Biochemist: The target is a DUF1285 domain-containing protein from Bradymonadales: MADQKPSPEIDPTLPEMVQDFLRAGGTLEEIRLDAGGTWLHEGLRFENERVVELFSRSVDRTEGGTWVLNVGRFTYPITVDDVGFFVERATWEEKEPRVWLSDGTQETLNLDSLRYAEGGRLYCTIKDGRFKARFKRGAYHAIASYLDQDDRGFLLRLPFETVRLLSAP

The starting binder is a nanobody: EVKLVESGGGLVQPGGSLRLSCAASGFISRFPISGWYRQTPGKQRDLVADIYGGSLANYGDSVKGRFTISRDNTKNTVYLQMNSLKPEDTAVYYCARNGGSDGPDYKYWGQGTQVTVSS

Folding the sequences together gives this model.
């Protein structure tokens, strides 16, 4: 009876040629996005702004859960330490607050998705709930002037809406 | 600016082998995309093979299993090993390289090297 399933080690939703390379024992050079949004190649920081911009707008995740860069027709698996997307800028004082993302897109901020974590980290969900994004420091500076607390925890008292600021799971 | 020089073309009998080289000078990208294309008179250039991300390679359907693209980073050179050559492989072969920081598009092209497969 040959029904023993191997552990899924290679994401079957990657392009077939990438799967074949990995299946043959190939070793990829590491491209990594660290928790603070720095891109690294084998531990060395990418310094070129245009390369950083290219990579940042190329981040995606396969259906099987692998983080990748999609650069034109080329797919390259990467390491993501925390999140694949960052909020670079936000408007907090408008009726429909907006976020500008590290991939060069913008969208309405889902205020109910805001979560805080230790170390002053702030997150939201983006792209219809597909991804979690982390706010860069410049994007949340204004939040301190709206932060309040009651007997149930933290609140954001924005000009057009008050929301409860929940901790990240 | 990148400068590309192909070599290794020539005349070979069907079933033979050739190895093409593409030496690059100038700026070296940390995410290089390199490729080989070929062209017969009156036709557009066709993709033969791409190499990117160290060792990931794509091949055109007509050359899969017969051609192998590789690179030597210490020499900044990309190779195309061509085995089991057929008359249909006769073409001018061009190497190409992306600009690195300019994304995936091939911006730099060599002058080409002739490969002729004939009895």
């Amino acid at each position: 009876m040959a029904d023993q399933k191997p552990s899924p080690e290679i994401d079957p939703t990657l392009p077939e040629m990438v799967q074949d390379f990995l299946r043959a024992g190939g070793t990829l050079e590491e491209i990594r996005l660290d928790a603070g949004g720095t891109w690294l190649h084998e531990g060395l920081r990418f310094e070129n702004e245009r390369v950083v911009e290219l990579f940042s707008r190329s981040v995606d995740r396969t259906e099987g859960g692998t983080w990748v860069l999609n650069v034109g027709r080329f797919t390259y698996p990467i390491t993501v330490d925390d999140v694949g997307f960052f909020v670079e800028r936000a408007t907090w004082e408008e009726k429909e607050p907006r976020v500008w993302l590290s991939d060069g897109t913008q969208e309405t901020l889902n205020l109910d998705s805001l979560r805080y974590a230790e170390g002053g980290r702030l997150y939201c969900t983006i792209k219809d709930g597909r991804f979690k994004a982390r706010f860069k420091r410049g994007a949340y500076h204004a939040i301190a002037s709206y932060l309040d607390q009651d007997d149930r925890g933290f609140l954001l008292r924005l000009p057009f809406e008050t929301v409860r600021l929940l901790s990240a799971p | 600016e990148v400068k590309l020089v192909e070599s290794g073309g020539g005349l070979v009998q069907p079933g033979g082998s050739l190895r093409l080289s593409c030496a690059a000078s100038g700026f070296i990208s940390r995410f290089p995309i390199s490729g080989w294309y070929r062209q017969t008179p009156g036709k557009q250039r066709d993709l033969v093979a791409d190499i990117y991300g160290g060792s990931l390679a794509n091949y055109g359907d007509s050359v899969k299993g017969r051609f192998t693209i590789s690179r030597d980073n210490t020499k900044n050179t990309v190779y195309l090993q061509m085995n089991s050559l057929k008359p249909e492989d006769t073409a001018v072969y061009y190497c190409a390289r992306n600009g690195g920081s300019d994304g995936p598009d091939y911006k730099y092209w060599g002058q080409g090297t002739q490969v002729t497969v004939s009895s």

With each chain numbered sequentially, rather than by an antibody scheme, where do they meet?

Structural biologist: The structures and binding effects are all computed, with no experimental confirmation. In the binder's CDR1, Arg30 hydrogen-bonds to target His41, Phe31 nestles among target Ile31, Phe55 and Tyr76, and Ile33 meets target Phe74. CDR2 covers a hydrophobic surface including target Met17, Phe21 and Phe74. Binder Asp50 in CDR2 and Asp102 in CDR3 form salt bridges with target Arg73 and Arg50, respectively.

Biochemist: Evaluate p.Phe31Tyr with p.Tyr52Leu: better binder, worse binder, or equivalent?

Structural biologist: A far worse binder, by prediction, with no reliable placement. One replacement adds a hydroxyl in a hydrophobic patch. The other removes a CDR2 tyrosine that contacts target Met17, Phe74 and Tyr76 and hydrogen-bonds to the target's Thr75 backbone. Either could be responsible.

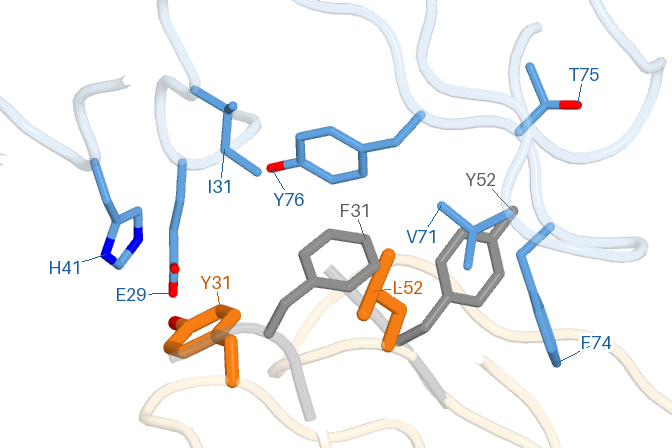
Replacements p.Phe31Tyr and p.Tyr52Leu on the earlier pose, with old side chains gray, new ones orange, and target residues including Ile31, Phe74 and Tyr76 blue. Throughout, dashed lines are the polar contacts of just the one model drawn; only those that persist from model to model count as bonds in the text.

Biochemist: Suppose p.Ile33Ser and p.Ser101Thr were present. Would this become a poorer binder?

Structural biologist: Yes, a much poorer one is predicted, and its position is uncertain. Serine offers target Phe74 less nonpolar surface than isoleucine does, while binder Ser101, in CDR3, only grazes target Asn48, Arg50 and Val51 to begin with. This mutant cannot separate the two effects.

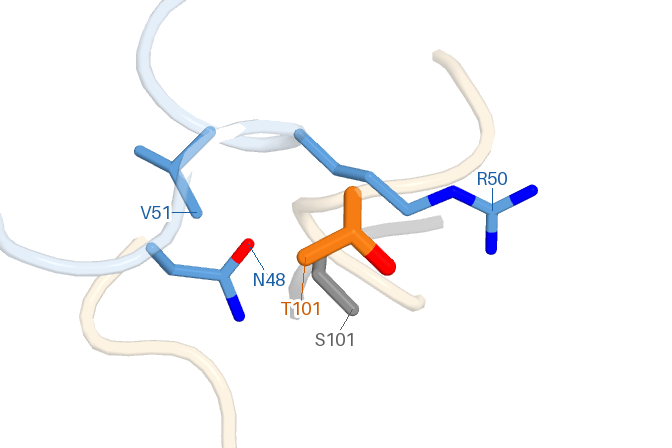
Replacement p.Ser101Thr beside target Asn48, Arg50 and Val51.

Biochemist: What would you expect from p.Ser55Trp with p.Leu56Glu?

Structural biologist: Expect much weaker binding, with no convincing fit. In CDR2, Ser55 rests against target Phe21, and Leu56 against target Val18, Phe21, Leu28 and Tyr76. Tryptophan may crowd this surface, and burying glutamate's charge there would probably be costly.

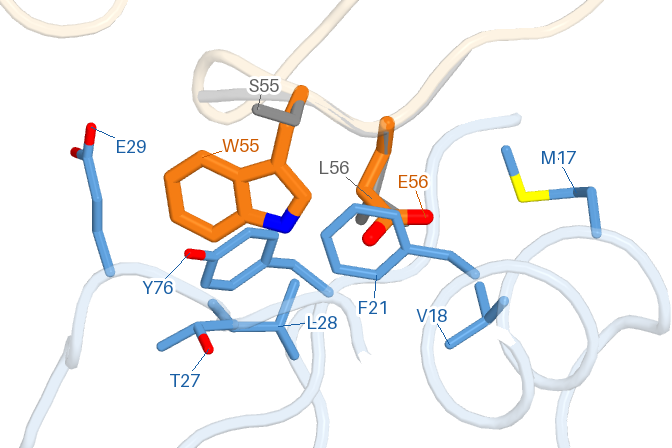
Replacements p.Ser55Trp and p.Leu56Glu on the earlier pose, near target Val18, Phe21 and Leu28.

Biochemist: How do you rate p.Ala57Pro with p.Pro104Leu: better, worse or equivalent?

Structural biologist: Far worse in the prediction, which leaves the complex unresolved. Binder Ala57 skims target Met17, while Pro104 in CDR3 lies against target Val71, Gly72 and Phe74. Proline restricts the backbone, so adding one and removing another could reshape both loops.

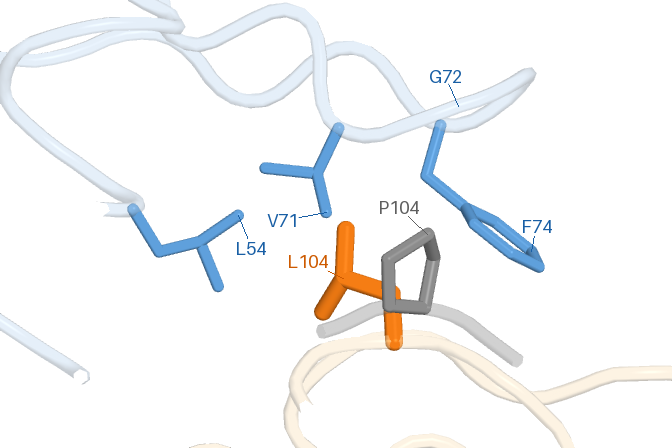
Replacement p.Pro104Leu on the earlier pose, near target Val71, Gly72 and Phe74.

Biochemist: Would p.Asn58Glu with p.Ser101Ile make a poorer binder?

Structural biologist: Yes, a far poorer one as modelled, lacking a dependable orientation. Binder Asn58, in CDR2, only brushes target Met17, Arg73 and Phe74, and binder Ser101 is similarly peripheral. Such light contacts don't explain the drop.

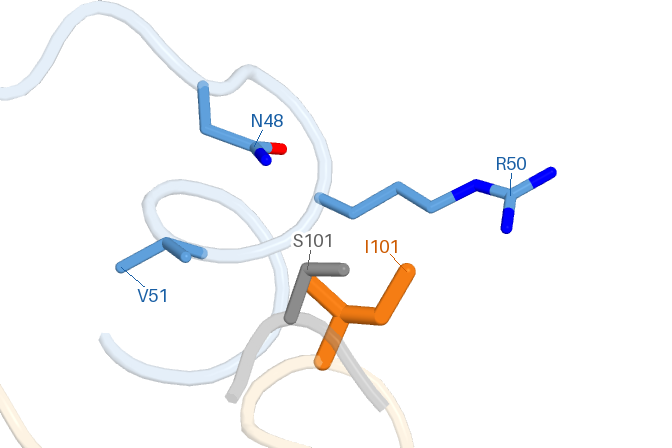
Replacement p.Ser101Ile beside target Asn48, Arg50 and Val51.

Biochemist: What would you expect from p.Ser101Thr alone?

Structural biologist: Expect roughly unchanged binding. Threonine, larger by a methyl group, settles against target Arg50 without evident benefit, so the starting design remains the current lead. This tolerance points to p.Ile33Ser as the likely problem in the earlier pairing.

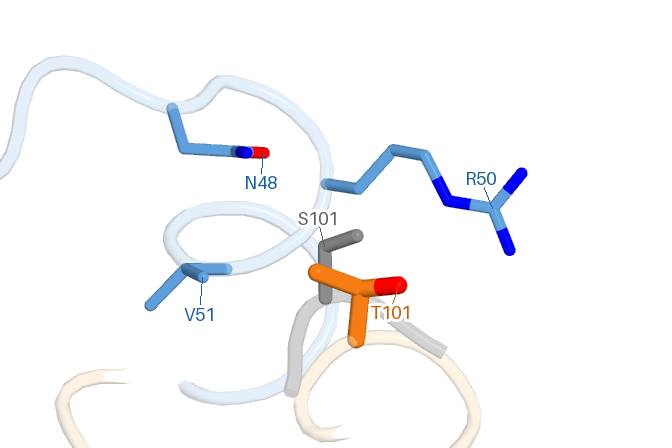
Replacement p.Ser101Thr with target Asn48, Arg50 and Val51.

Biochemist: Evaluate p.Asp50Tyr: better, worse or equivalent?

Structural biologist: Predicted to be far worse, with no trustworthy bound arrangement. Binder Asp50 pairs with target Arg73 and touches target Phe74. A bulky, neutral tyrosine cannot make that salt bridge, so lost charge pairing, crowding or both are plausible causes.

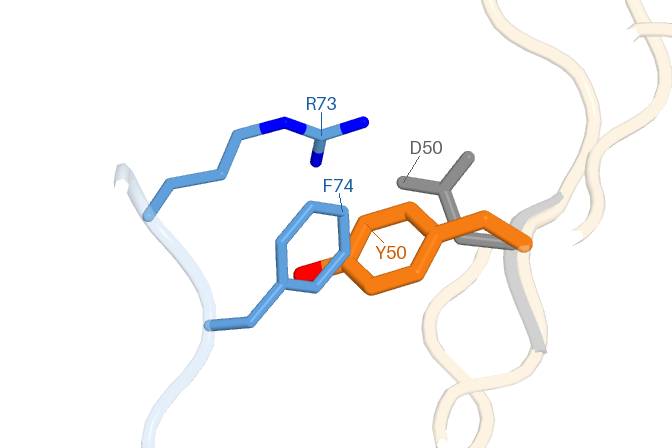
Replacement p.Asp50Tyr on the earlier pose, near target Arg73 and Phe74.

Biochemist: Suppose p.Asn58Glu came with p.Pro104Met. Would binding suffer?

Structural biologist: Yes, heavily, according to the prediction, and the docking is uncertain. Flexible methionine replaces the compact ring beside target Val71, Gly72 and Phe74, while glutamate adds charge near target Met17. Neither replacement appears alone, so the cause stays open.

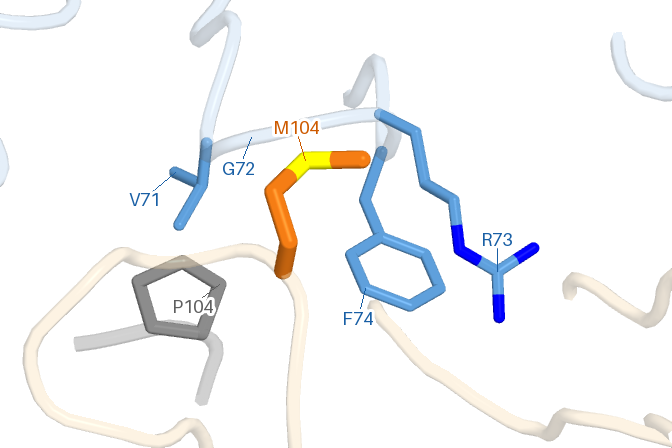
Replacement p.Pro104Met on the earlier pose, near target Val71, Gly72 and Phe74.

Biochemist: What should happen with p.Tyr52Lys and p.Ser101Phe?

Structural biologist: Expect much weaker binding, without a well-defined complex. Lysine would bring charge to the rings of target Phe74 and Tyr76, and phenylalanine might be too bulky beside target Arg50 and Val51. Both explanations are inferred from the starting contacts.

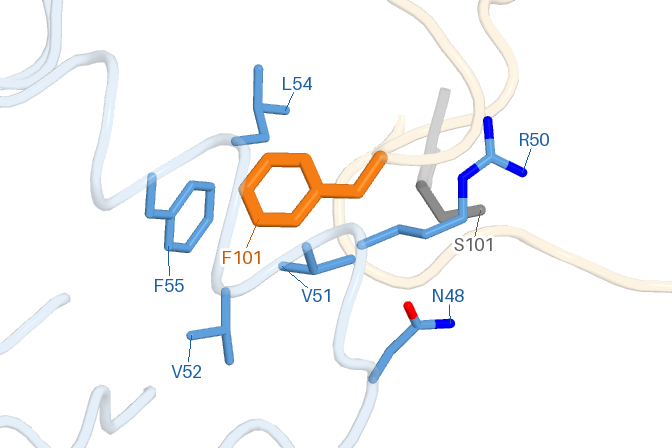
Replacement p.Ser101Phe on the earlier pose, near target Arg50, Val51 and Leu54.

Biochemist: Evaluate p.Gly100Leu with p.Ser101Thr: better, worse or equivalent?

Structural biologist: A better binder, by prediction. Gly100 in CDR3 hardly reaches target Leu54, whereas leucine lies against both Leu54 and Phe55 on that helix. Binder Thr101 makes only light contacts, and binder Pro104 loses its contact with target Phe74. Since threonine alone changes little, leucine's hydrophobic coverage probably supplies the gain. Both replacements carry forward in the current lead.

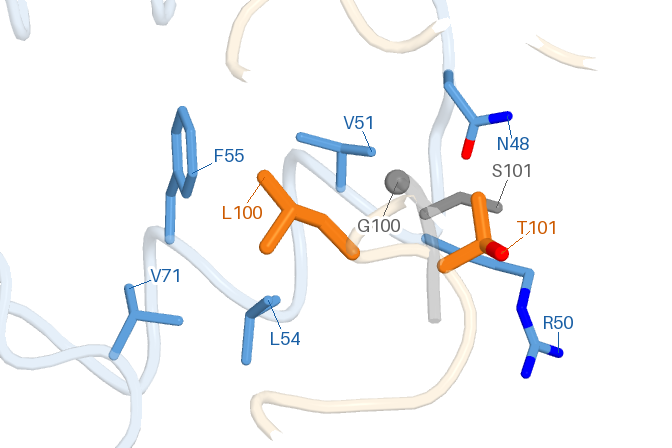
Replacements p.Gly100Leu and p.Ser101Thr beside target Arg50, Leu54 and Phe55.

Biochemist: Suppose p.Arg30Val were added. Would that be a poorer binder?

Structural biologist: Yes, a much poorer one is predicted, with no settled placement. In the current lead, Arg30 stretches along target His41, Leu44 and Phe46. Short, branched valine probably cannot span that surface.

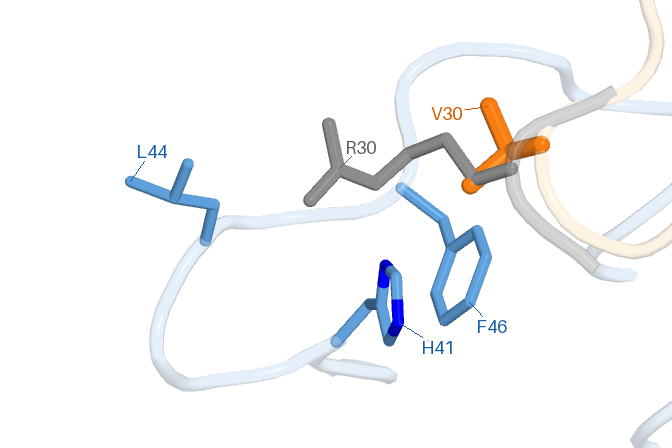
Replacement p.Arg30Val beside target His41, Leu44 and Phe46.

Biochemist: What would you expect from p.Arg30Ser?

Structural biologist: Expect far weaker binding. Serine keeps contact with target Phe46 but gives up target His41 and Leu44. With both a polar and a nonpolar short residue faring badly, arginine's reach, and perhaps its charged tip, seems important.

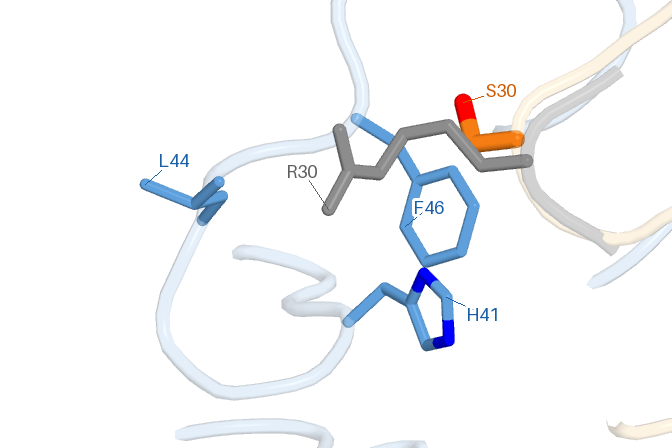
Replacement p.Arg30Ser beside target His41, Leu44 and Phe46.

Biochemist: Is p.Tyr52Leu by itself better, worse or equivalent?

Structural biologist: Far better as modelled, and this mutant becomes the current lead. Leucine retains contact with target Phe74 and Tyr76, while giving up target Met17 and the hydrogen bond to target Thr75. Elsewhere, binder Arg30 gains hydrogen bonds to the backbone of target Leu44 and Arg45, and binder Phe31 reaches target Glu29. Binder Arg30 also leaves target Phe46, and binder Arg71 loses its salt bridge with target Glu29.

The smaller side chain may let the nanobody seat better overall. This casts suspicion on p.Phe31Tyr in the first mutant, although CDR3 differs there.

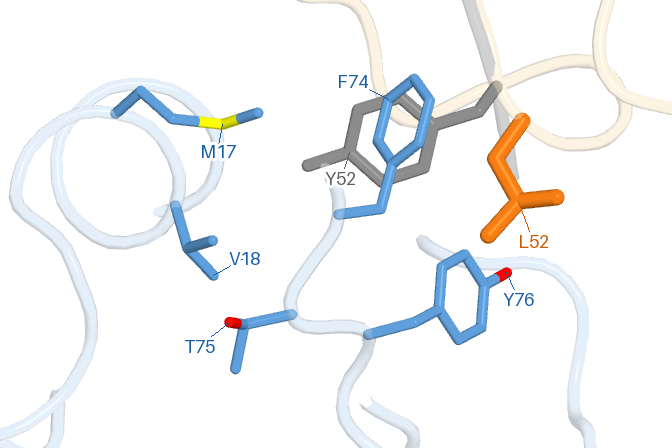
Replacement p.Tyr52Leu beside target Met17, Phe74, Thr75 and Tyr76.

Biochemist: Would adding p.Ile51Arg and p.Ala57Lys give a poorer binder?

Structural biologist: Yes, far poorer in the prediction. Before and after, these CDR2 positions merely graze target Phe74 and Met17, respectively. Binder Ile33 loses target Phe74 and binder Leu100 loses target Val71, although binder Leu56 gains target Leu28 and the binder's Arg71 salt bridge returns. The harm may be indirect, through altered seating.

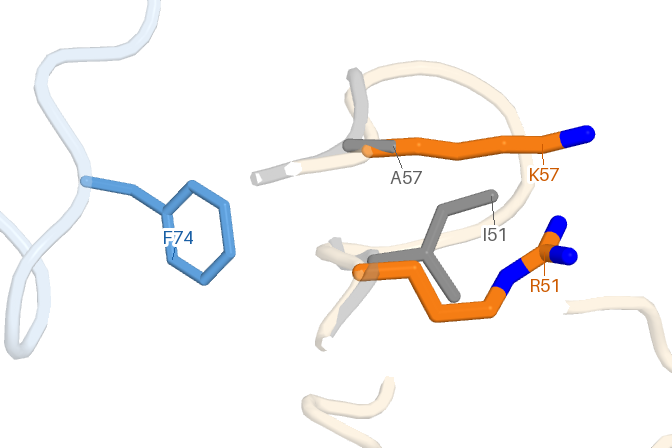
Replacements p.Ile51Arg and p.Ala57Lys with target Phe74.

Biochemist: What would you expect with p.Phe31Val and p.Gly103Leu?

Structural biologist: Expect much weaker binding and no clear binding mode. Binder Phe31 now contacts target Glu29, Ile31, His41, Phe46, Phe55 and Tyr76, a pocket valine would probably underfill. However, replacing binder Gly103, which skims target Leu54, could also strain CDR3.

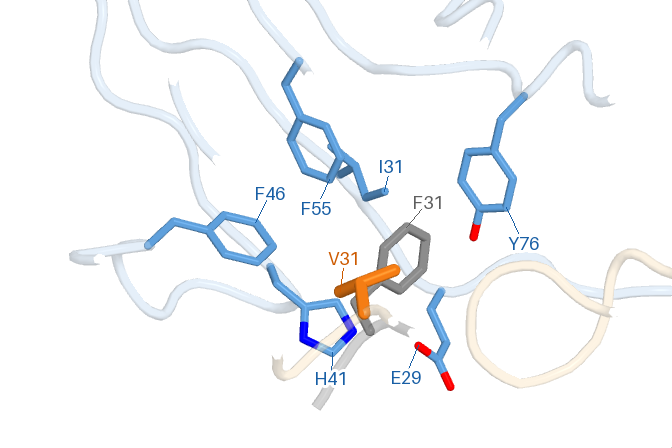
Replacement p.Phe31Val among target Ile31, His41, Phe46, Phe55 and Tyr76.

Biochemist: Evaluate p.Phe31Tyr with p.Ile51Val: better, worse or equivalent?

Structural biologist: Computed to be far worse, with its placement in doubt. Binder Ile51 has little contact with the target, though it might support CDR2. Both mutants containing p.Phe31Tyr fare badly, suggesting that the pocket around target Ile31 and Phe55 resists a hydroxyl, but neither isolates it.

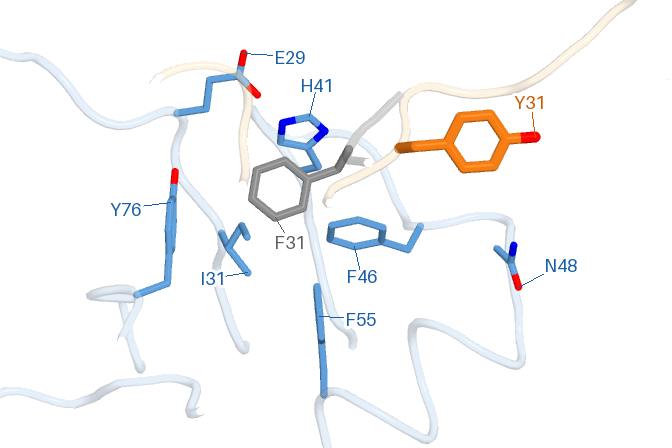
Replacement p.Phe31Tyr among target Ile31, His41, Phe46, Phe55 and Tyr76.

Biochemist: Suppose p.Ser55Arg and p.Thr101Leu were present. Would binding be poorer?

Structural biologist: Yes, much poorer by prediction. Binder Arg55 trades serine's contact with target Leu28 for target Phe21 and hydrogen bonds to target Thr27. Binder Leu101 meets target Arg50 and Val51, and binder Lys64 gains a salt bridge with target Asp20. Yet binder Ile33 comes off target Phe74, and binder Leu100 off target Leu54 and Val71. The new contacts apparently cannot repay those hydrophobic losses.

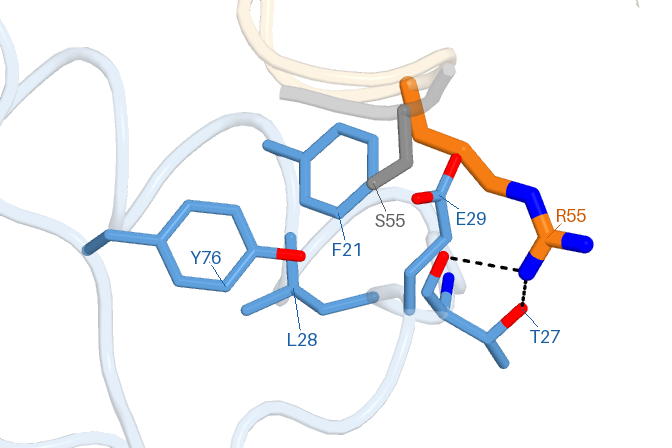
Replacement p.Ser55Arg beside target Phe21, Thr27 and Leu28.

Biochemist: What would you expect from p.Arg30Ser with p.Ser55Gly?

Structural biologist: Expect far weaker binding. Serine forfeits arginine's hydrogen bonds to target His41, Leu44 and Arg45, and glycine scarcely reaches target Leu28. Binder Gly54 rearranges its hydrogen bonding with target Glu29 and adds a bond to target Tyr76, but binder Phe31 loses target Glu29 and binder Ile33 loses target Phe74. The drop agrees with p.Arg30Ser alone, leaving glycine's share unknown.

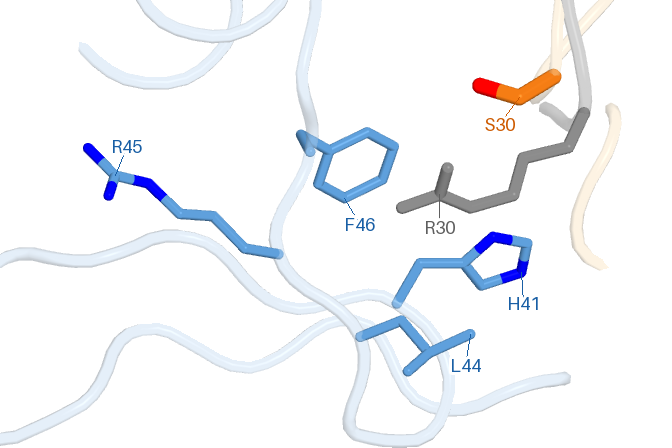
Replacement p.Arg30Ser beside target His41, Leu44, Arg45 and Phe46.

Biochemist: Which design comes out best overall?

Structural biologist: The one carrying p.Tyr52Leu, p.Gly100Leu and p.Ser101Thr, with a confidently modelled interface and far better predicted binding than the start: EVKLVESGGGLVQPGGSLRLSCAASGFISRFPISGWYRQTPGKQRDLVADILGGSLANYGDSVKGRFTISRDNTKNTVYLQMNSLKPEDTAVYYCARNGLTDGPDYKYWGQGTQVTVSS

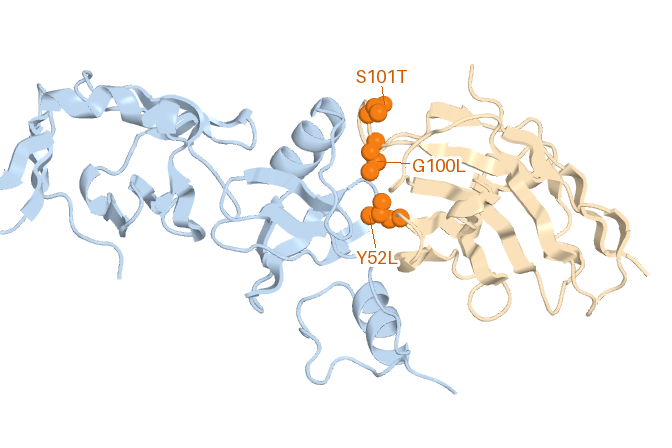
The final complex, with the target pale blue, the binder pale orange and side chains that differ from the start as orange spheres.

Biochemist: So what does this target want from a binder?

Structural biologist: The predictions favor closely fitted hydrophobic side chains. The clearest gains involve binder Leu52 against target Phe74 and Tyr76, and binder Leu100 against target Leu54, Phe55 and Val71. They also favor keeping the binder's aromatic Phe31, aliphatic Ile33 and Leu56, and compact Pro104, though that evidence comes from paired replacements. Binder position 101 accepts serine or threonine.

Around that core, they favor the binder's long Arg30, reaching target His41 and nearby backbone, and its acidic Asp50 opposite target Arg73. Binder Asp102 keeps its salt bridge with target Arg50, but no mutant probes its value.

They argue against shortening binder Arg30 or exchanging binder Asp50 for a bulky neutral residue and, more tentatively, against adding a hydroxyl at binder position 31 or charge against the hydrophobic surface. Extra contacts at the rim appear to be a poor trade when binder Ile33 and Leu100 lose their hold.